# Fitting an antibody to a short helix on a bacterial phosphatidylinositol kinase

Alanine and proline offer a binder only small nonpolar surfaces, while charged side chains and exposed backbone are costly to pull out of water. This site on a bacterial phosphatidylinositol kinase mixes them all across a short helix and nearby loops.

Target sequence, possibly a single domain: MNRRGKVYYQEALAGHVGQREDGGYVFAYRPEYLAQPAARAVSLTLPLRPEAYESPVLFPFFSGLLAEGNLKELQCRLHRIDPDDDFTRLLKTTRHDVIGAVTVEEEAA

Starting antibody Fv: VH: QVQLVQSGSEVKKPGASVTVSCKASGYTGTNLVSHWVRQAPGQGLEWIGWILVYTGSTNYGQKFEDRVSMTRETSISTAYMELRSLRSDDTAVYYCLTWEVTGETYQEYWGQGTLVTVSS VL: DIQMTQSPSTLSASVGDRVTITCRASQTVKSQFAWYQQKPGKAPNILIYKADTLQNGVPARFSGGGSGTEFTLTISGLQPDDFATYYCQQYLEGPWTFGQGTKVEIK

Folding the sequences together gives this model.
């Protein structure tokens, strides 16, 4: 697992999303989050469970957090991001100003 | 209607160990976690730790790390908490608790409590 | 461990009063914070979670406020059933910790 994002539900660190060396993706809830009172799933498509989720493509929920149109273009220029690199966009551009309860923040190595 | 039924009261001598069981029934959803809390007579609440039911992963309070073990037996829906090297200040009512989230509904469930008395 | 400090330790009040209990955390717990009520001989019952979200079935006279390090529980129009001990709790960082309790007594 080379790069990871911290996934927050509101103010709680819910879990981590990462890209494997083969280009696939992993999302797992943190054990401490699963133990929290009233913990909520980050998405109806990613129910609470202890096992990791794996996907060959970025999970649709996370792709749905990304900006479109003019804002996408601005963010990619500002952060020097390849507009087709959805995972880097997720890590760099979804920390703030995201509609809904979930944000993603790149984890320092 | 989830019910948590704990094992009966125990009297122990200093240096002994105790294991409290907590059997769950009545779940409509998934039982992810069991928590353990104690309350010494006339005192407040103290969190001991938790266990994730399916993985066995645990997290203990630093005060208890060297003396507590939490386990589970999923086939009988039972969680266990063992406290070793008992001292008189371990005298307390020990509670297990869990919760269930069904859609947007959150509900917390507590066991009836187990009195553990440690005396010479 | 994050320490939770309640004030007051004991509060005398009459039916109909508005009472407020304060809880301070030794470091930020954001809004990962709960209030519990406990009556003698019974297990605690959760009243409020996420600092201000009322548990289903809890009367509307209970309310929670605050965030970060300072939190309040307010009971507006105290009822006989509300004479009990109240505990705050943080669940941001494990192991989770409780305040020492506030006993609400009839005056």
């Amino acid at each position: 697992m080379n790069r990871r994002g911290k996934v927050y539900y509101q103010e709680a660190l819910a879990g981590h999303v990462g890209q494997r060396e083969d280009g696939g993706y992993v999302f797992a809830y943190r054990p401490e989050y699963l133990a929290q009172p009233a913990a909520r799933a980050v998405s109806l498509t990613l129910p609470l469970r202890p096992e990791a989720y794996e996907s060959p493509v970025l999970f649709p929920f996370f792709s749905g957090l990304l900006a479109e149109g003019n804002l996408k273009e601005l963010q990619c220029r500002l952060h020097r991001i390849d507009p087709d690199d959805d995972f880097t966009r997720l890590l760099k551009t979804t920390r703030h100003d995201v509609i809904g309860a979930v944000t993603v923040e790149e984890e320092a190595a | 209607q989830v019910q948590l039924v704990q094992s009966g009261s125990e009297v122990k001598k200093p240096g002994a160990s105790v294991t409290v069981s907590c059997k769950a029934s009545g779940y409509t959803g998934t039982n992810l976690v069991s928590h353990w809390v104690r309350q010494a007579p006339g005192q407040g609440l103290e969190w001991i730790g938790w266990i994730l039911v399916y993985t066995g992963s645990t997290n203990y309070g630093q005060k208890f790390e060297d003396r507590v073990s939490m386990t589970r037996e999923t086939s009988i829906s039972t969680a266990y908490m063992e406290l070793r090297s008992l001292r008189s200040d371990d005298t307390a009512v020990y509670y297990c608790l869990t919760w269930e989230v069904t859609g947007e509904t959150y509900q917390e469930y507590w066991g009836q409590g187990t009195l553990v008395t440690v005396s010479s | 461990d994050i320490q939770m400090t309640q004030s007051p330790s004991t509060l005398s009040a009459s039916v109909g009063d508005r009472v407020t209990i304060t809880c301070r955390a030794s470091q930020t717990v954001k809004s990962q914070f709960a209030w519990y009520q406990q009556k003698p001989g019974k297990a605690p019952n959760i009243l409020i979670y996420k600092a201000d979200t009322l548990q289903n079935g809890v009367p509307a006279r209970f309310s929670g406020g605050g965030s970060g390090t300072e939190f309040t529980l307010t009971i507006s129009g105290l009822q006989p059933d509300d004479f009990a001990t109240y505990y705050c709790q943080q669940y941001l960082e494990g192991p989770w910790t409780f305040g020492q309790g506030t006993k609400v007594e009839i005056k």

Antibody residues are marked HC (heavy chain) or LC (light chain) and numbered sequentially along each chain, while unmarked residues belong to the target. All structures and binding changes here come from computation, not from experiment. Each mutant is built on, and compared with, the template, meaning the best design so far.

## The helix and its rim

What does HC L52R + LC S31F + LC Q32T do? HC L52 rests against P31 and L34, the LC S31 backbone hydrogen-bonds to E11, and LC Q32 bonds to Q36.

Prediction: The mutant is expected to hurt greatly. It cannot be placed reliably on the target, though a charge facing nonpolar P31 and L34 is one plausible cause.

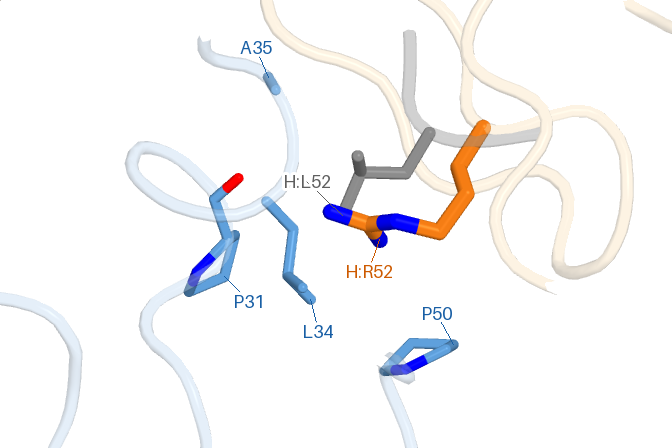
HC L52R near P31, L34, A35 and P50, with the old side chain gray, the new one orange and target residues blue. Dashes in these pictures mark polar contacts in a single prediction; the text goes by what most predictions agree on, which may be fewer bonds.

How does HC L52F + LC Q32V + LC W96Y fare? It revisits two of those positions and replaces a tryptophan touching A35, Q36 and P37.

Prediction: Predicted affinity decreases. HC F52 trades P31 for A35, LC V32 cannot keep the bond to Q36, and LC Y96 only grazes the target. New contacts elsewhere apparently fail to compensate.

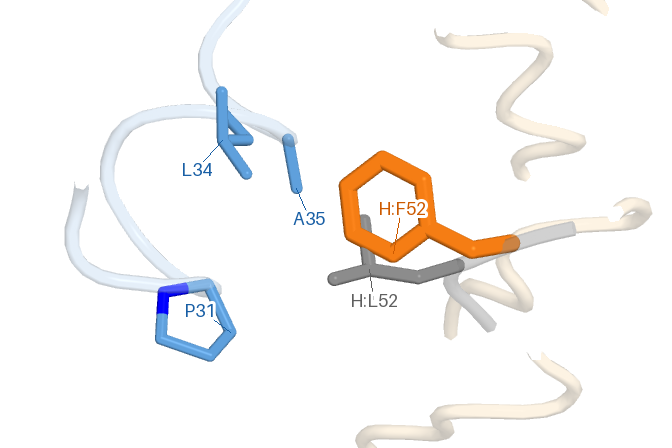
HC L52F beside P31, L34 and A35.

## Where the helix ends

What follows from HC V33D + HC V101F? HC V33 lies against A35, while HC V101 just brushes A39.

Prediction: The pair is predicted to be very harmful. No dependable binding mode emerges. Burying a carboxylate against alanine may be costly, but the added ring could also contribute.

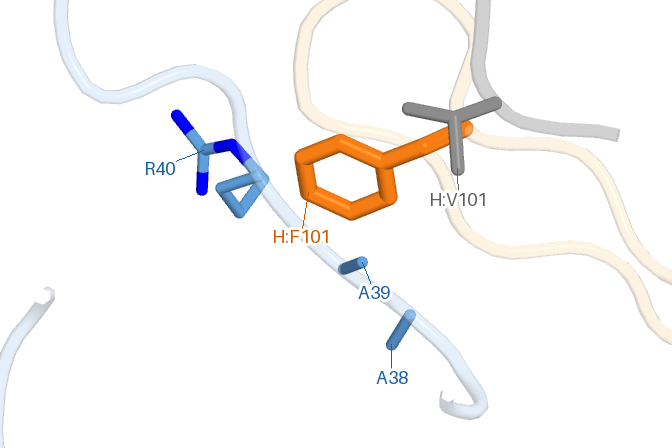
HC V101F laid onto the template's pose, near A38, A39 and R40.

What about HC V33M + HC W99V? Both original residues touch A35, and the tryptophan also reaches Q36 and P37.

Prediction: Predicted affinity decreases sharply. The bound arrangement is uncertain, but lengthening one side chain while shrinking the other may spoil the fit around A35.

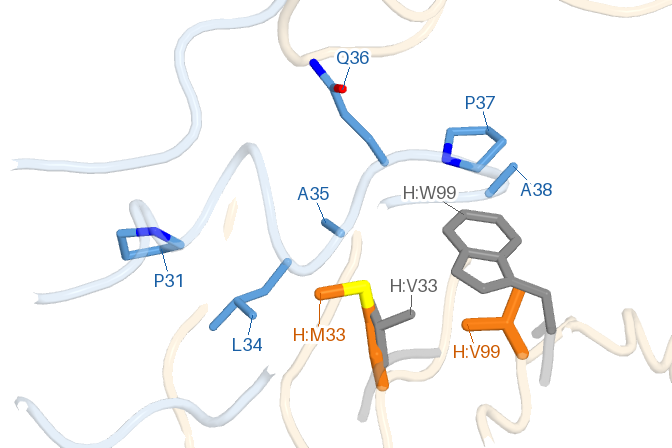
HC V33M + HC W99V laid onto the template's pose, near P31 and L34 through A38.

What happens with HC W99H + LC K30G + LC E93D? HC W99 covers A35 through P37, LC K30 touches E11 and bonds to its backbone, and LC E93 has no lasting partner.

Prediction: This combination is predicted to be helpful, and it becomes the template. HC H99 keeps the tryptophan's contacts and adds a hydrogen bond to the A35 backbone. LC D93 forms a salt bridge with R30, and HC N31 gains a bond to the L34 backbone. Helix ends often expose carbonyls, which suits hydrogen-bond donors. Together these gains probably outweigh the lost bond to E11.

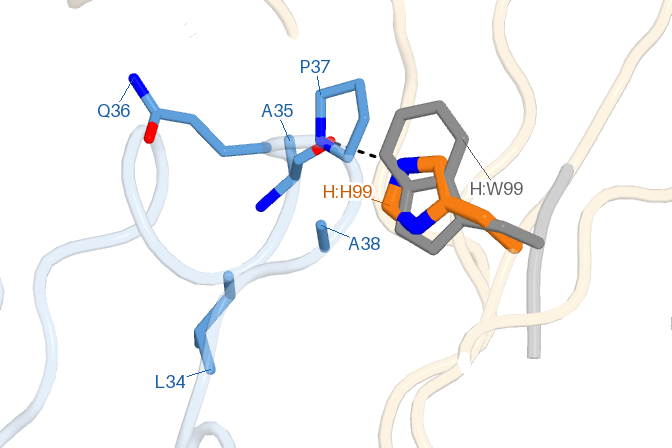
HC W99H beside L34 through A38.

What is the effect of HC H99W + LC W96F? The histidine bonds to the A35 backbone, and LC W96 now leans on P37.

Prediction: The change is expected to hurt. Both new rings touch A35 through P37, but the bonds from HC H99 and HC N31 disappear. Ring contact seems a poor substitute for them, although neither mutation is isolated.

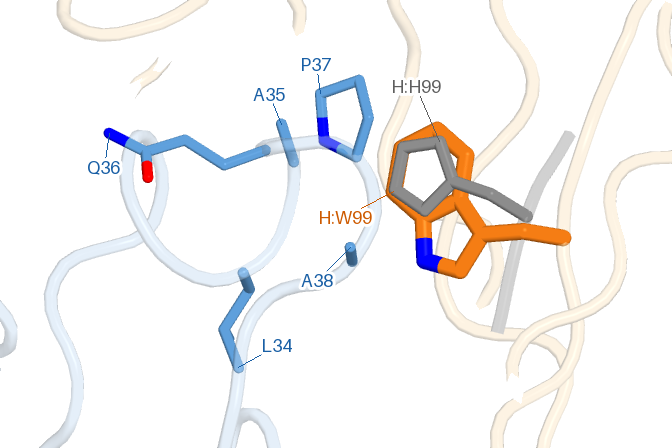
HC H99W beside L34 through A38.

## The light chain's third loop and its neighbours

Does LC P95K matter? This proline makes no sustained contact with the target.

Prediction: Predicted affinity increases, and the mutation joins the template. The lysine has no steady partner either, while HC H35 packs less against A35 and LC Y91 loses its backbone bond to Q36. The contacts do not explain the gain.

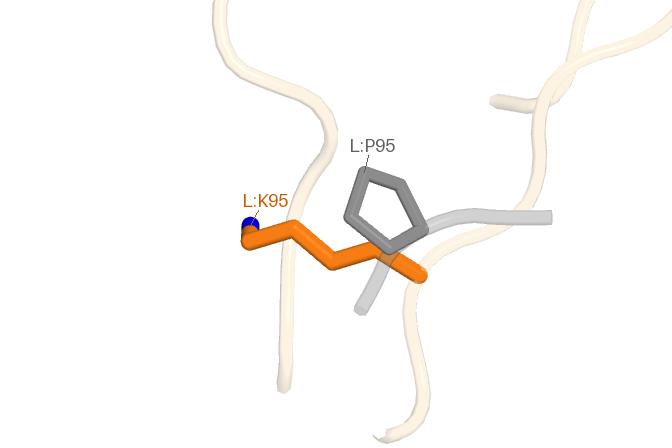
LC P95K, with no target residue close enough to draw.

How does HC H99M + LC Y91M compare? Both original rings touch Q36 and P37, and HC H99 bonds to the A35 backbone.

Prediction: These mutations are expected to hurt severely. The complex cannot be modelled with confidence. Methionine offers neither a flat ring nor a side-chain hydrogen-bond donor, which may be why.

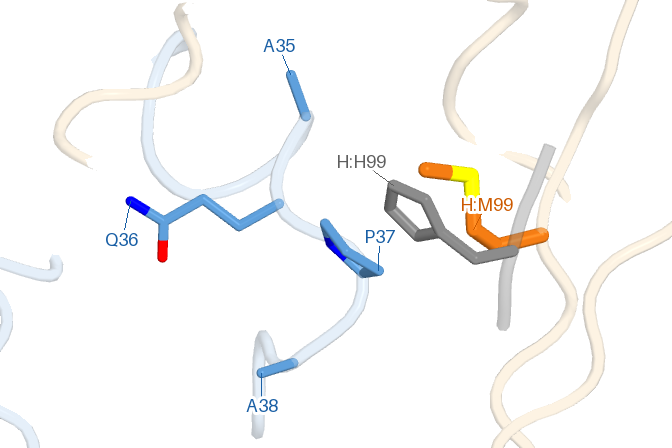
HC H99M near A35 through A38.

## The helix face and the adjoining loops

What comes of HC L52F + HC T55N? The leucine now spans P31, L34 and A35, and the threonine touches P50.

Prediction: The mutant is predicted to be harmful. HC F52 meets L34 and P50, HC N55 has no stable contact, and the bonds from HC T30 and HC N31 to target backbone vanish. Both mutants containing HC L52F lose that position's contact with P31, suggesting that leucine fits the helix better.

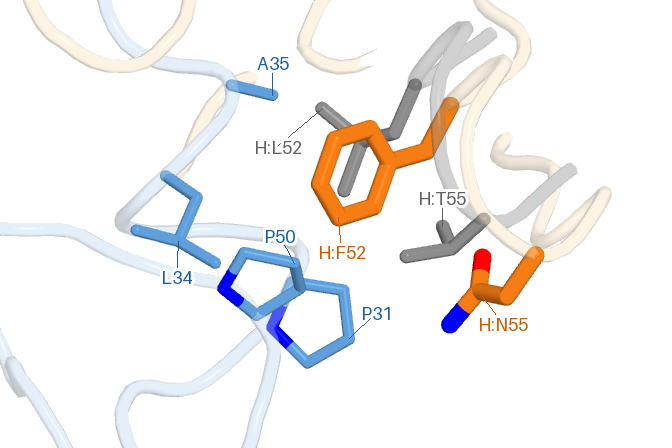
HC L52F + HC T55N near P31, L34, A35 and P50.

Where does HC N59R + LC Y91Q lead? HC N59 skims E32, and LC Y91 sits against Q36 and P37.

Prediction: Predicted affinity decreases greatly. The arginine forms no salt bridge with E32, and LC Q91 retains only P37. Losing the ring against Q36 may be part of the cost.

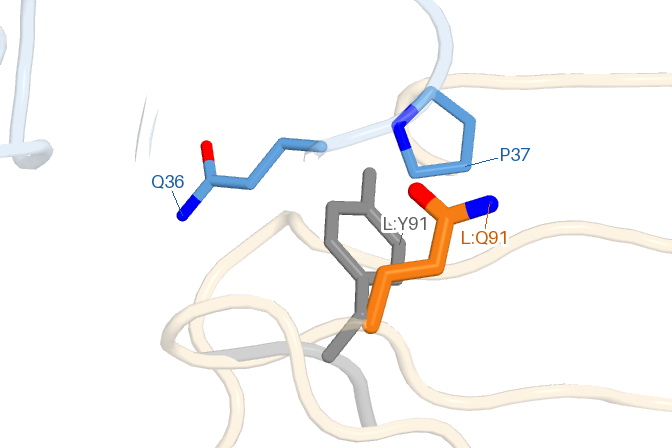
LC Y91Q beside Q36 and P37.

What does LC Q32K do alone? In this template the glutamine lightly touches A12 and Q36.

Prediction: It is expected to hurt. Lysine actually makes closer contact with Q36, so packing does not explain the result. Its charge may go uncompensated.

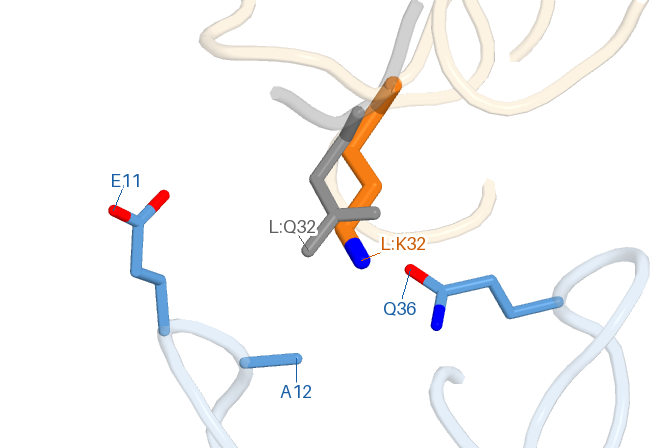
LC Q32K near E11, A12 and Q36.

What about HC W50F + LC Y49K + LC Y91H? HC W50 covers P31, E32 and A35, framework residue LC Y49 touches A38, and LC Y91 meets Q36 and P37.

Prediction: The trio is predicted to be strongly harmful. The antibody shifts on the target, HC F50 holds only E32, and LC K49 scarcely reaches A38. LC H91 keeps both partners, so lost aromatic coverage at the other two positions is a plausible cause.

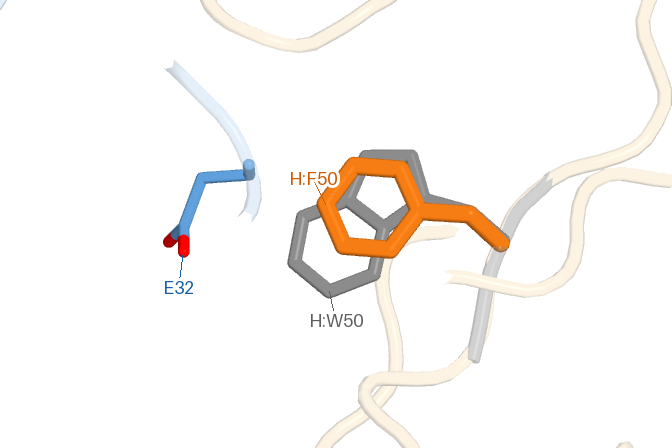
HC W50F near E32, with the template laid onto the mutant's pose.

## Target backbone and the surface around P37

How does HC T30S + LC W96L fare? The threonine hydrogen-bonds to the L48 backbone, and the tryptophan touches P37.

Prediction: The pair is expected to help, and both mutations enter the template. The smaller residues preserve both contacts, and the LC D93 backbone gains a bond to Q36. Less bulk may let that light-chain loop settle closer.

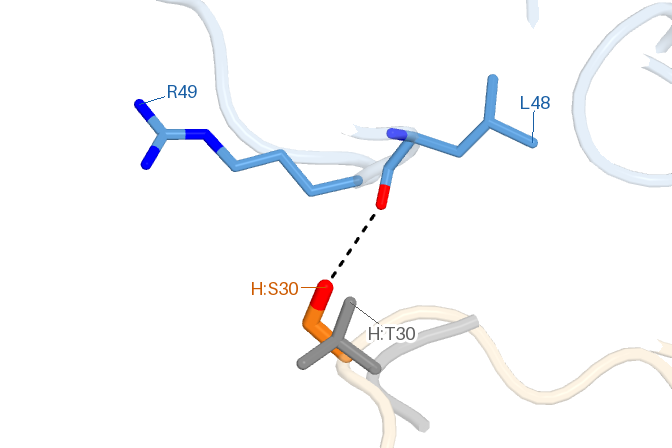
HC T30S beside L48 and R49.

What happens with HC H35L? This histidine hydrogen-bonds to the backbone of target A35.

Prediction: Predicted affinity decreases steeply. Leucine cannot make that bond and hardly reaches the alanine. As the only mutation, it points to an important role for this polar contact.

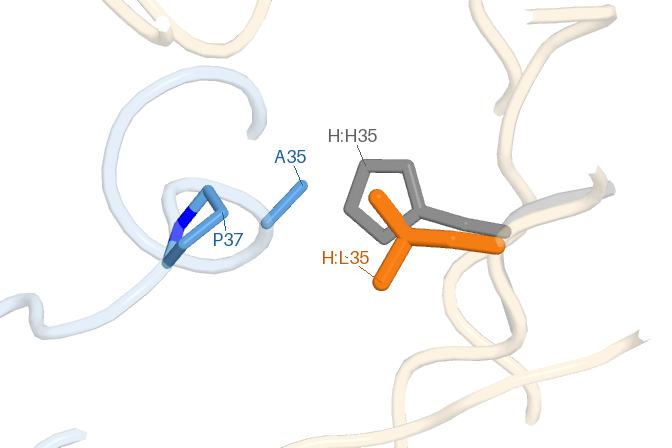
HC H35L near target A35 and P37.

What results from HC V101T + HC Y106F + LC L96V? HC V101 now touches A38 and R40, HC Y106 covers P37 and A38, and LC L96 meets P37.

Prediction: The set is predicted to be harmful. HC F106 keeps its contacts, but HC T101 only brushes A38, LC V96 loses P37, and the backbone bond to Q36 passes from LC D93 to LC Y91. Thinner nonpolar packing is a likely reason.

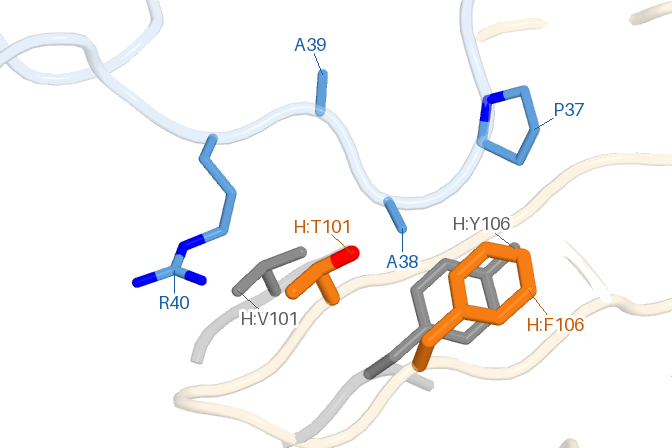
HC V101T + HC Y106F near P37 through R40.

## The whole interface

The best design carries HC T30S + HC W99H + LC K30G + LC E93D + LC P95K + LC W96L. Its predicted affinity is far higher than the starting antibody's, and its interface is modelled with confidence.

Final sequence: VH: QVQLVQSGSEVKKPGASVTVSCKASGYTGSNLVSHWVRQAPGQGLEWIGWILVYTGSTNYGQKFEDRVSMTRETSISTAYMELRSLRSDDTAVYYCLTHEVTGETYQEYWGQGTLVTVSS VL: DIQMTQSPSTLSASVGDRVTITCRASQTVGSQFAWYQQKPGKAPNILIYKADTLQNGVPARFSGGGSGTEFTLTISGLQPDDFATYYCQQYLDGKLTFGQGTKVEIK

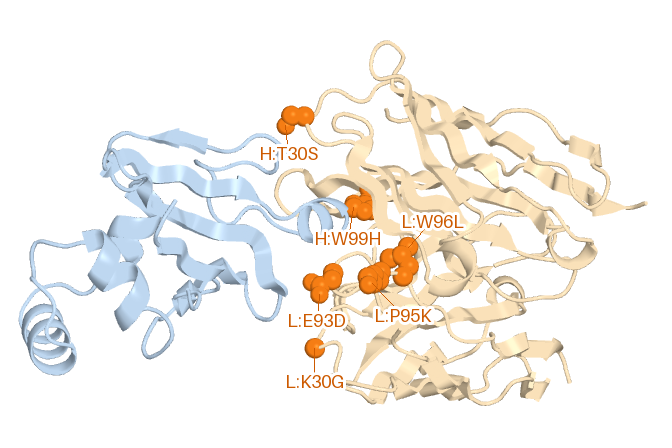
The final complex, with the target pale blue, the antibody pale orange and mutated side chains as orange spheres.

The predictions favor polar side chains that reach target backbone: HC H35 and HC H99 for A35, HC N31 for L34, and a small hydroxyl at HC 30 for L48. At the rim, acidic LC D93 pairs with R30. LC K95 is also favored, for no evident contact reason.

Around these bonds, they favor well-sized nonpolar cover: HC V33, HC W50 and HC L52 on the helix, and LC Y91, LC L96, LC Y49, HC V101 and HC Y106 along Q36 through A38. They argue against replacing either histidine with a nonpolar residue, and against lysine at LC 32. Less certainly, since those mutations came in groups, they discourage charges at HC 33 or HC 52, phenylalanine at HC 52, and shrinking HC W50, LC Y91 or LC L96.